# Designing a nanobody against a DeoR family regulator

The target is a DeoR family transcriptional regulator from Bacillaceae, possibly a single domain of it.

Target sequence: MILQPQERRGLILEKLKQHGKIDIDDLVTQLHVSGMTIRRDLALLEEEEKIIRTHGGAILKKQIIVETPFRAKEGKHSEQKKRDSSGCHRSFTR

Starting nanobody, numbered sequentially: QVQLQESGGGLVQAGGSLRLSCAASGRTSSIESMGWFRQAPGKEREFVAAINWKGGYTNYADSVKGRFTISRDNAKNTVYLQMNSLKPEDTAVYYCAAIVDDPYYSGWAYWGQGTQVTVSS

Structure prediction before any mutation:
């Protein structure tokens, strides 16, 4: 089965929501792509602040529920990890 | 490069069993997953099963779940497909394939020659 990259990343997030964590070797097996491809996907998802990468996989990035229910649907207030030390200037893309 | 050689195909009656083997040689340290595909006459090649080399994770096509089991022997660089409760619709050429850790290949990069499985009713 061949998925477009955005579809594949959506499936990765779905698996993370179901299990709380995922392993790169499992994703390789389930999605029929190399570990290098999976690592690229995870880097993008981490840059979008949707996941936290681990040594062999990823976990879902939990959002802190603010105290007012009205704000909880979008206004998450958390200390976010924003840099991955990619060596590329983040600002060059702004 | 990686070379793959299948064996174990043959003729079997419906309800019977077969075990396919696929031996890998060459640059086997680059293998991330091995798996099986099949192609019946006049049909497209379809995925059957896969196993991750290091972690042992498995994936099966819905049509074979519960009947087929993939396993590996890393010391022999070999994967196996145990096929039980065979049906005439399982008749196909079965191909072994590998995913490798390589910047030029993102999916199933290496393939064997295929082995025929024929299930008579």

All structures and effects on binding described here come from computer prediction, not from laboratory measurement.

## CDR2 and CDR3 along the target's D23 to M36 stretch

The binder's Y57 rests against target D23, D25, D26 and T29, and its V100 grazes target S34. If we change Y to L at position 57 and V to N at position 100, should we expect improvement on the starting design, our first reference? No, expect a steep decline. No reliable pose emerges, perhaps because leucine cannot cover the surface that the ring does.

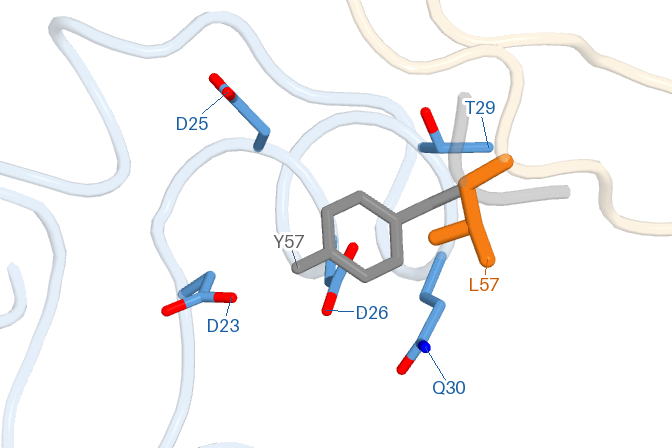
Y to L at position 57 near target D23, D25, D26 and T29, with the old side chain gray, the new one orange and target residues blue. In every panel, a dashed line is a polar contact in that particular model; only those that persist from model to model count as bonds in the text.

The binder's S106 hydrogen-bonds to target S34, backbone to backbone. Does S to L at position 106, with Y to H at position 57, sacrifice predicted binding strength? Yes, a great deal. The model cannot place this binder with confidence, and either edit could be responsible.

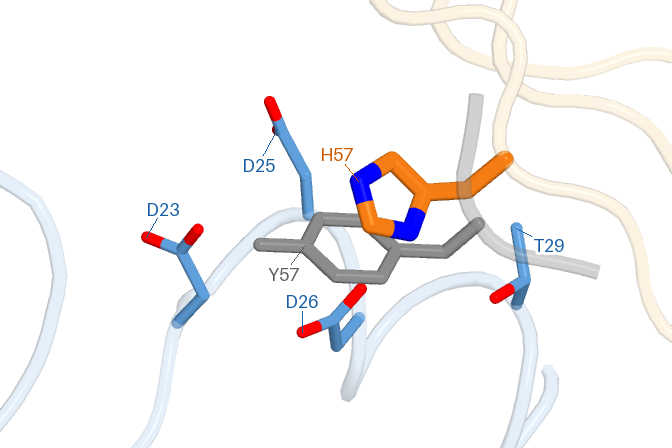
Y to H at position 57 beside target D23, D25, D26 and T29.

Binder K54 and G55 only brush target D25. Can a variant with K to R at position 54 and G to K at position 55 out-bind the reference in the model? Yes, it can, and it becomes the reference. R54 forms a salt bridge with target D25, while K55 lies against target D23 and D25 and bridges to both. Positive charge probably suits this acidic patch, though the two edits share the credit.

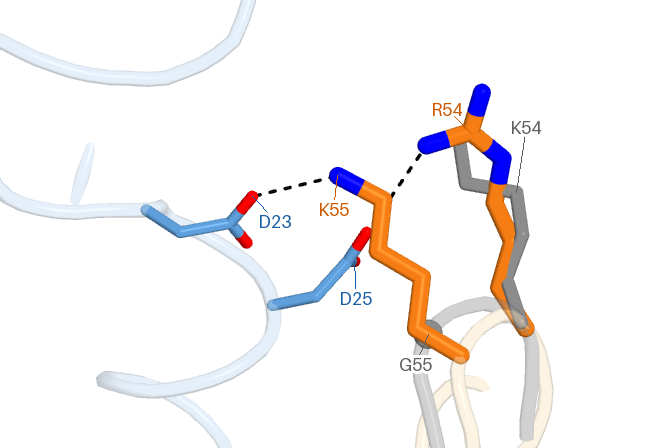
The edits at positions 54 and 55 beside target D23 and D25.

In CDR3, I99 nestles against target V28, H32, V33 and S34, and P103 against target M36. Should we expect improvement from I to F at position 99 and P to V at position 103? No, expect a large decline. The binding mode becomes uncertain. Phenylalanine may crowd a snug site, or the loop may need proline's rigidity.

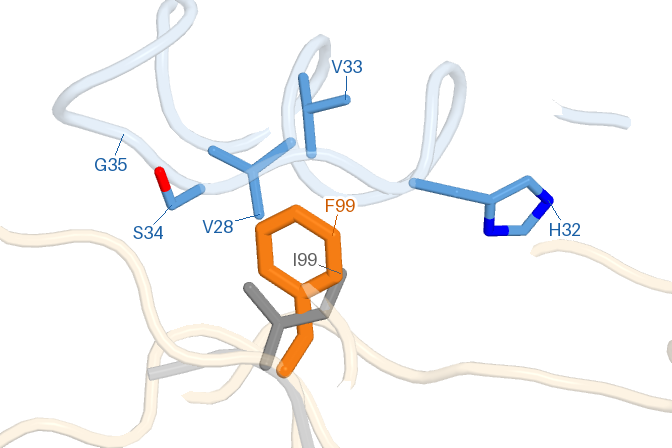
I to F at position 99, overlaid on the earlier pose near target V28, H32, V33 and S34.

Does Y to L at position 57, by the target's aspartates, with S to Y at position 106, by target S34, cost predicted strength? Yes, heavily. No convincing complex forms. Leucine at 57 has now fared badly with two different partner edits, which casts suspicion on it.

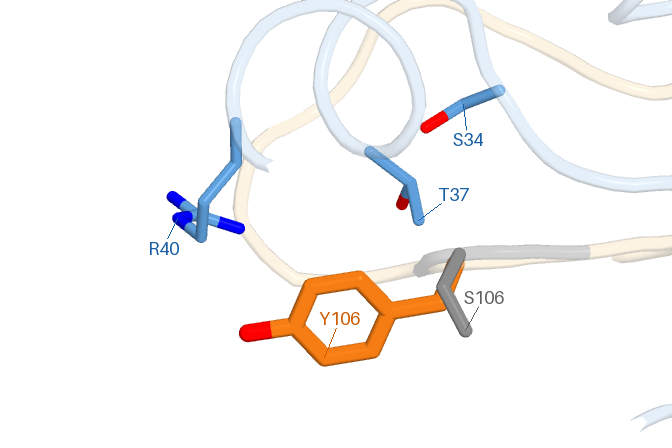
S to Y at position 106, overlaid on the earlier pose near target S34, T37 and R40.

## CDR1 and the loops around target T29 and S34

Binder E32 hydrogen-bonds to the backbone of target G35, and binder S33 skims target V28 and T29. Can E to T at position 32 with S to G at position 33 beat the reference's predicted binding? No, it falls far short, with no dependable pose. Threonine may be too short to reach G35, and glycine may loosen the loop.

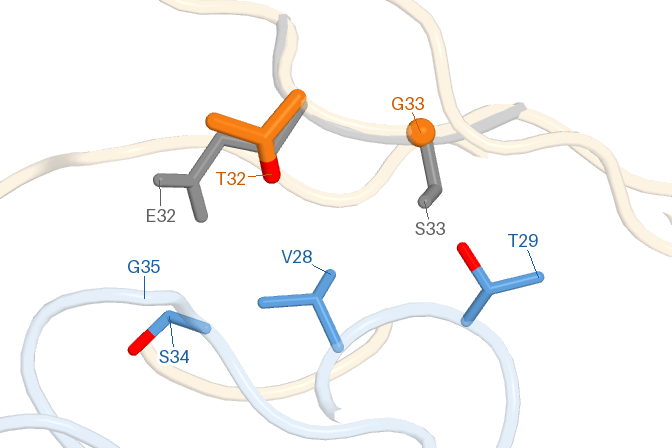
The edits at positions 32 and 33, overlaid on the earlier pose near target V28, T29, S34 and G35.

The backbone of binder T58 hydrogen-bonds to target Q30, while binder Y105 lightly touches target S34. If we introduce T to S at position 58 and Y to W at position 105, should we expect a better binder? No, expect a much weaker one. Both new residues make only glancing contact, and the Q30 bond disappears. Binder Y57 and N59 lose hold of target T29, although binder E32 and S106 gain contact with target S34 and T37 respectively. The binder seems to shift, at CDR2's expense.

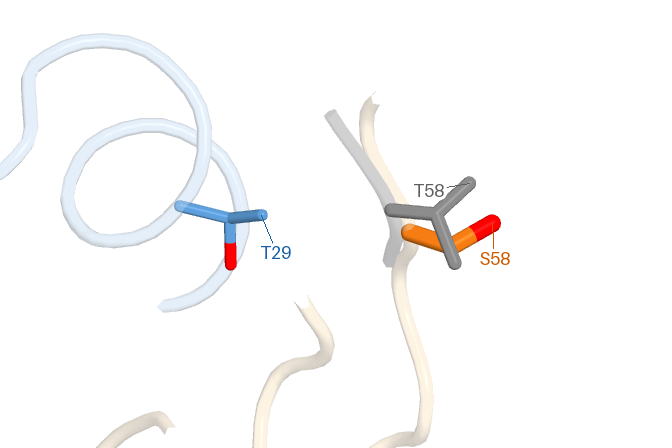
T to S at position 58 beside target T29.

Binder S33 and T58 lie near target T29 and Q30 respectively. Does S to R at position 33 with T to D at position 58 sacrifice modelled strength? Yes, severely, and the binder finds no clear seat. Arginine may lack room, and aspartate adds negative charge near an acidic surface.

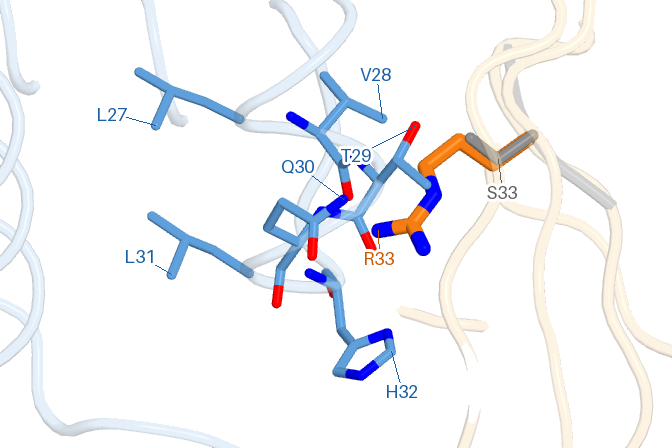
S to R at position 33, overlaid on the earlier pose near target residues L27 to H32.

Binder P103 meets target M36, and binder G107 passes close to target H32, V33 and S34. Is P to L at position 103 with G to M at position 107 predicted to out-bind the reference? No, it trails badly, without a credible pose. Proline and glycine both favor particular backbone shapes, so CDR3 may lose its form.

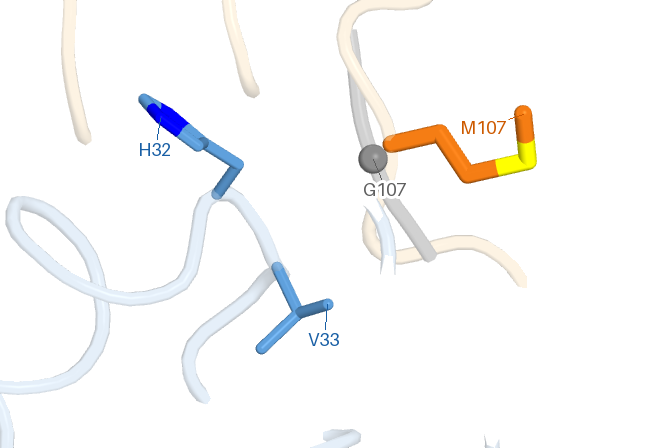
G to M at position 107, overlaid on the earlier pose near target H32 and V33.

## The acidic patch and its neighbors

Binder K55 bridges target D23 and D25, with Y57 lying alongside. Should we expect a gain from K to R at position 55 and Y to F at position 57? No, expect a decline. R55 still touches target D25 but bridges only to D23, and F57 keeps the three aspartates while losing target T29. The missing salt bridge or the missing hydroxyl could explain the drop.

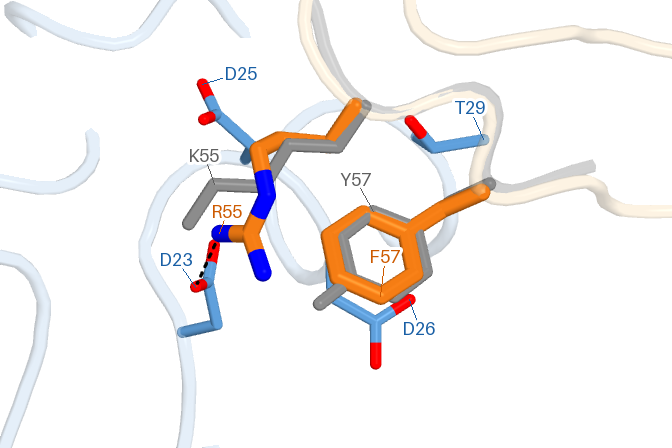
The edits at positions 55 and 57 beside target D23, D25, D26 and T29.

Does Y to K at position 57, facing the target's aspartates, with G to R at position 107, near target H32, give up predicted strength? Yes, a lot. The placement becomes unreliable. Charge may be no substitute for the ring, or position 107 may have no space for a side chain.

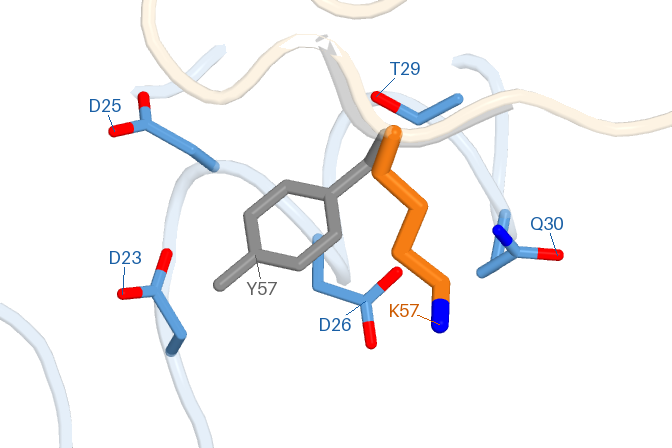
Y to K at position 57, overlaid on the earlier pose near target D23, D25, D26 and T29.

Binder N59 touches target T29 and Q30 and hydrogen-bonds to the T29 backbone, while binder D102 grazes target M36. Can N to S at position 59 with D to I at position 102 outdo the reference in the model? No, it falls short. S59 bonds to Q30 instead, I102 stays peripheral, and the backbone of binder Y105 gains a bond to target S34. These gains apparently do not replace asparagine's broader grip.

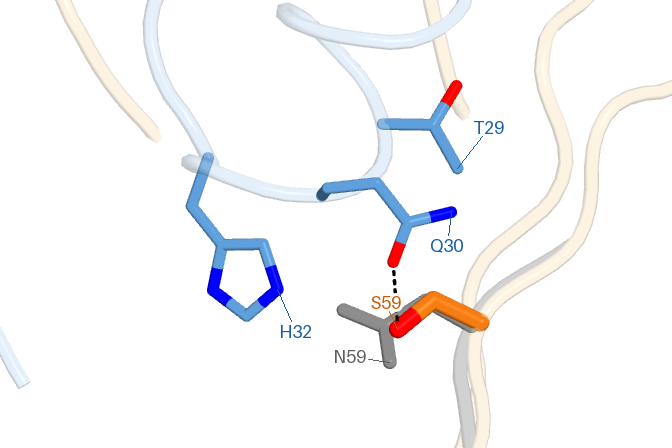
N to S at position 59 beside target T29, Q30 and H32.

If we change Y to R at position 57, over the target's aspartates, and P to L at position 103, against target M36, should we expect improvement? No, expect a sharp fall. No trustworthy pose results. Both positions have appeared only in losing variants, so the blame cannot be divided.

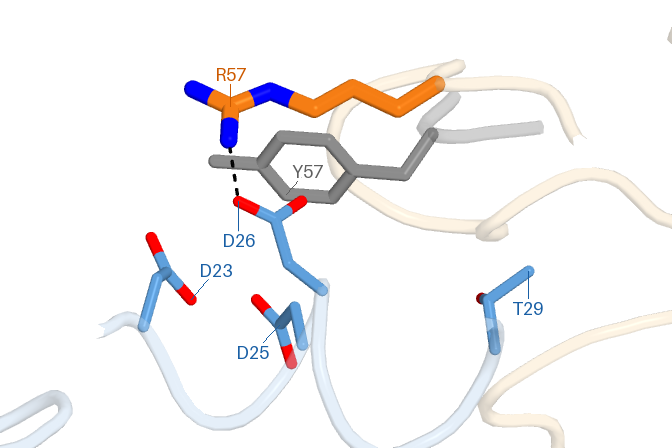
Y to R at position 57 beside target D23, D25, D26 and T29.

Binder K55 pairs with target D23 and D25, and binder D101 forms a salt bridge with target R39. Does K to Q at position 55 with D to K at position 101 weaken predicted binding? Yes, it does. Q55 offers both aspartates only neutral hydrogen bonds, and K101 has no stable contact. Binder N52 loses its bond to the target D25 backbone, though binder E32 gains contact with target S34. Lost charge pairing is the likely cost.

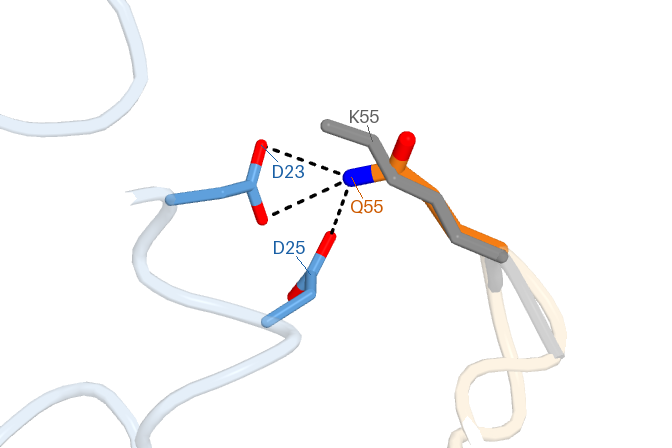
K to Q at position 55 beside target D23 and D25.

## Contacts from target D25 to R40

Binder A50 and V100 sit at the fringes of target T29 and S34 respectively. Can A to S at position 50 with V to Y at position 100 surpass the reference's modelled binding? No, it falls far below, with no settled pose. Such faint contacts do not explain the loss.

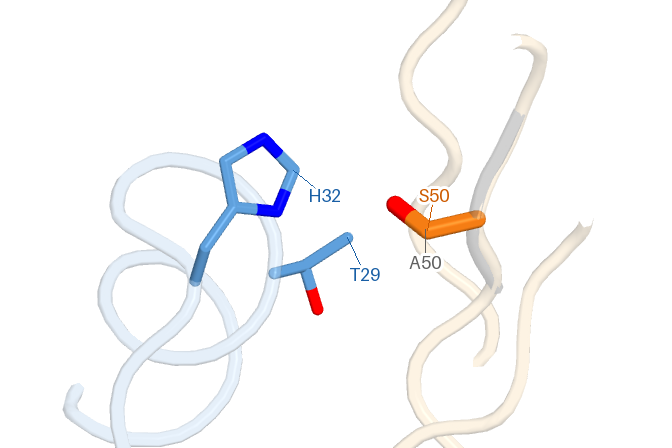
A to S at position 50, overlaid on the earlier pose near target T29 and H32.

Binder R54 bridges to target D25, and binder N59 holds target T29 and Q30. Should we expect R to S at position 54 and N to S at position 59 to help? No, expect a large decline. The model loses confidence in the complex. S59 kept a pose when paired with I102, so losing the R54 salt bridge plausibly adds to the damage.

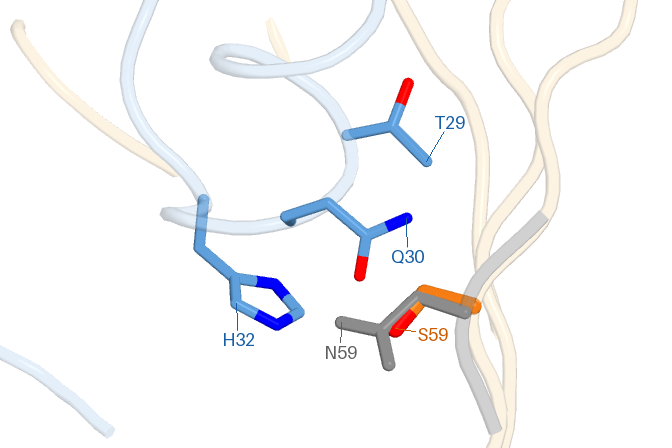
N to S at position 59 near target T29, Q30 and H32.

Binder S106 shares a backbone bond with target S34, and binder W108 both touches and hydrogen-bonds to target H32. Does S to E at position 106 with W to Y at position 108 sacrifice predicted strength? No, strength improves, and this variant becomes the reference. E106 keeps the backbone bond and adds a salt bridge with target R40. Y108 preserves both H32 interactions, while binder Y57 slips off target T29. The new charge pair is the likeliest benefit, but neither edit is tested alone.

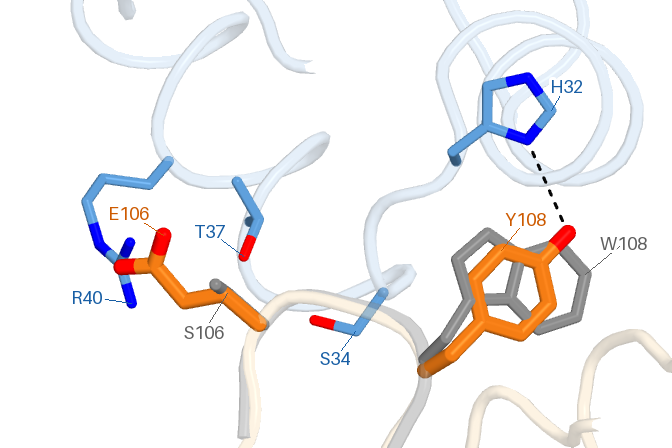
The edits at positions 106 and 108 near target H32, S34 and R40, with the old binder overlaid on the new pose.

Binder Y57 covers target D23, D25 and D26, and binder E106 engages target S34 and R40. Is Y to K at position 57 with E to P at position 106 predicted to out-bind the reference? No, it falls far short, and no firm pose appears. Proline cannot bridge to R40 and may distort the backbone beside S34, while lysine again removes the ring.

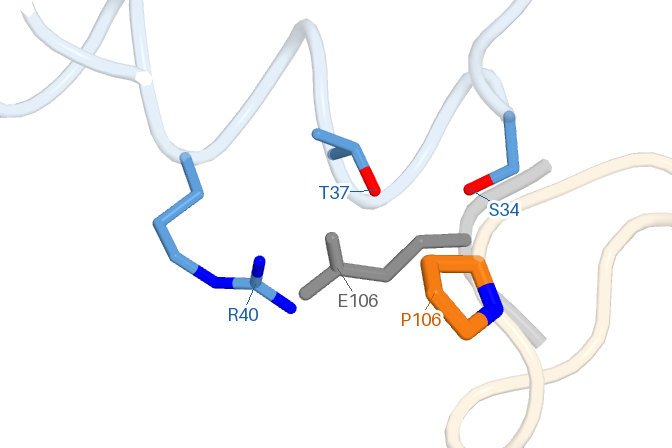
E to P at position 106, overlaid on the earlier pose near target S34, T37 and R40.

## What the target wants from a binder

The best design carries R54, K55, E106 and Y108. It is predicted to bind far better than the start, with moderate confidence in the modelled interface.

Final sequence: QVQLQESGGGLVQAGGSLRLSCAASGRTSSIESMGWFRQAPGKEREFVAAINWRKGYTNYADSVKGRFTISRDNAKNTVYLQMNSLKPEDTAVYYCAAIVDDPYYEGYAYWGQGTQVTVSS

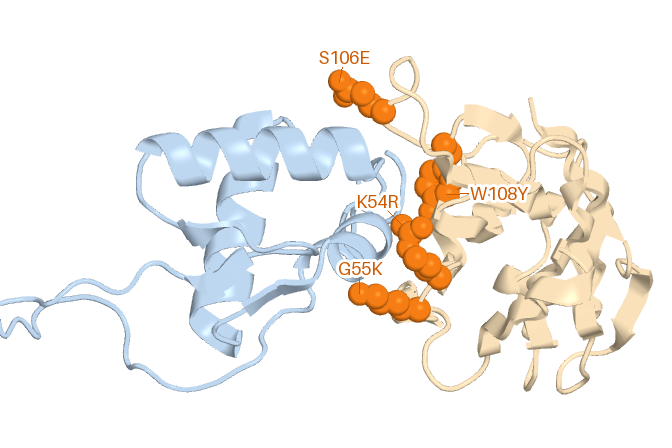
The final complex, with the target pale blue, the binder pale orange and the side chains that differ from the start as orange spheres.

The predictions favor matched charges at two sites: binder R54 and K55 against target D23 and D25, and binder E106 against target R40.

Elsewhere in CDR2, they favor tyrosine at 57 over the aspartates, N52 bonding to the target D25 backbone, and T58 and N59 at target T29 and Q30. Target H32 is enclosed by binder F47, the branched hydrophobic I99 and a hydrogen-bonding aromatic at 108. Binder P103 meets target M36, binder E32 reaches the target G35 backbone, and the framework's F37 and F47 touch target M1.

The predictions argue against replacing Y57, removing charge at 54 or 55, reversing it at 101, shortening E32 or N59, and disturbing T58, P103 or G107. Even lightly touching residues may matter. Because every trial pairs two edits, these preferences for single positions remain inferences.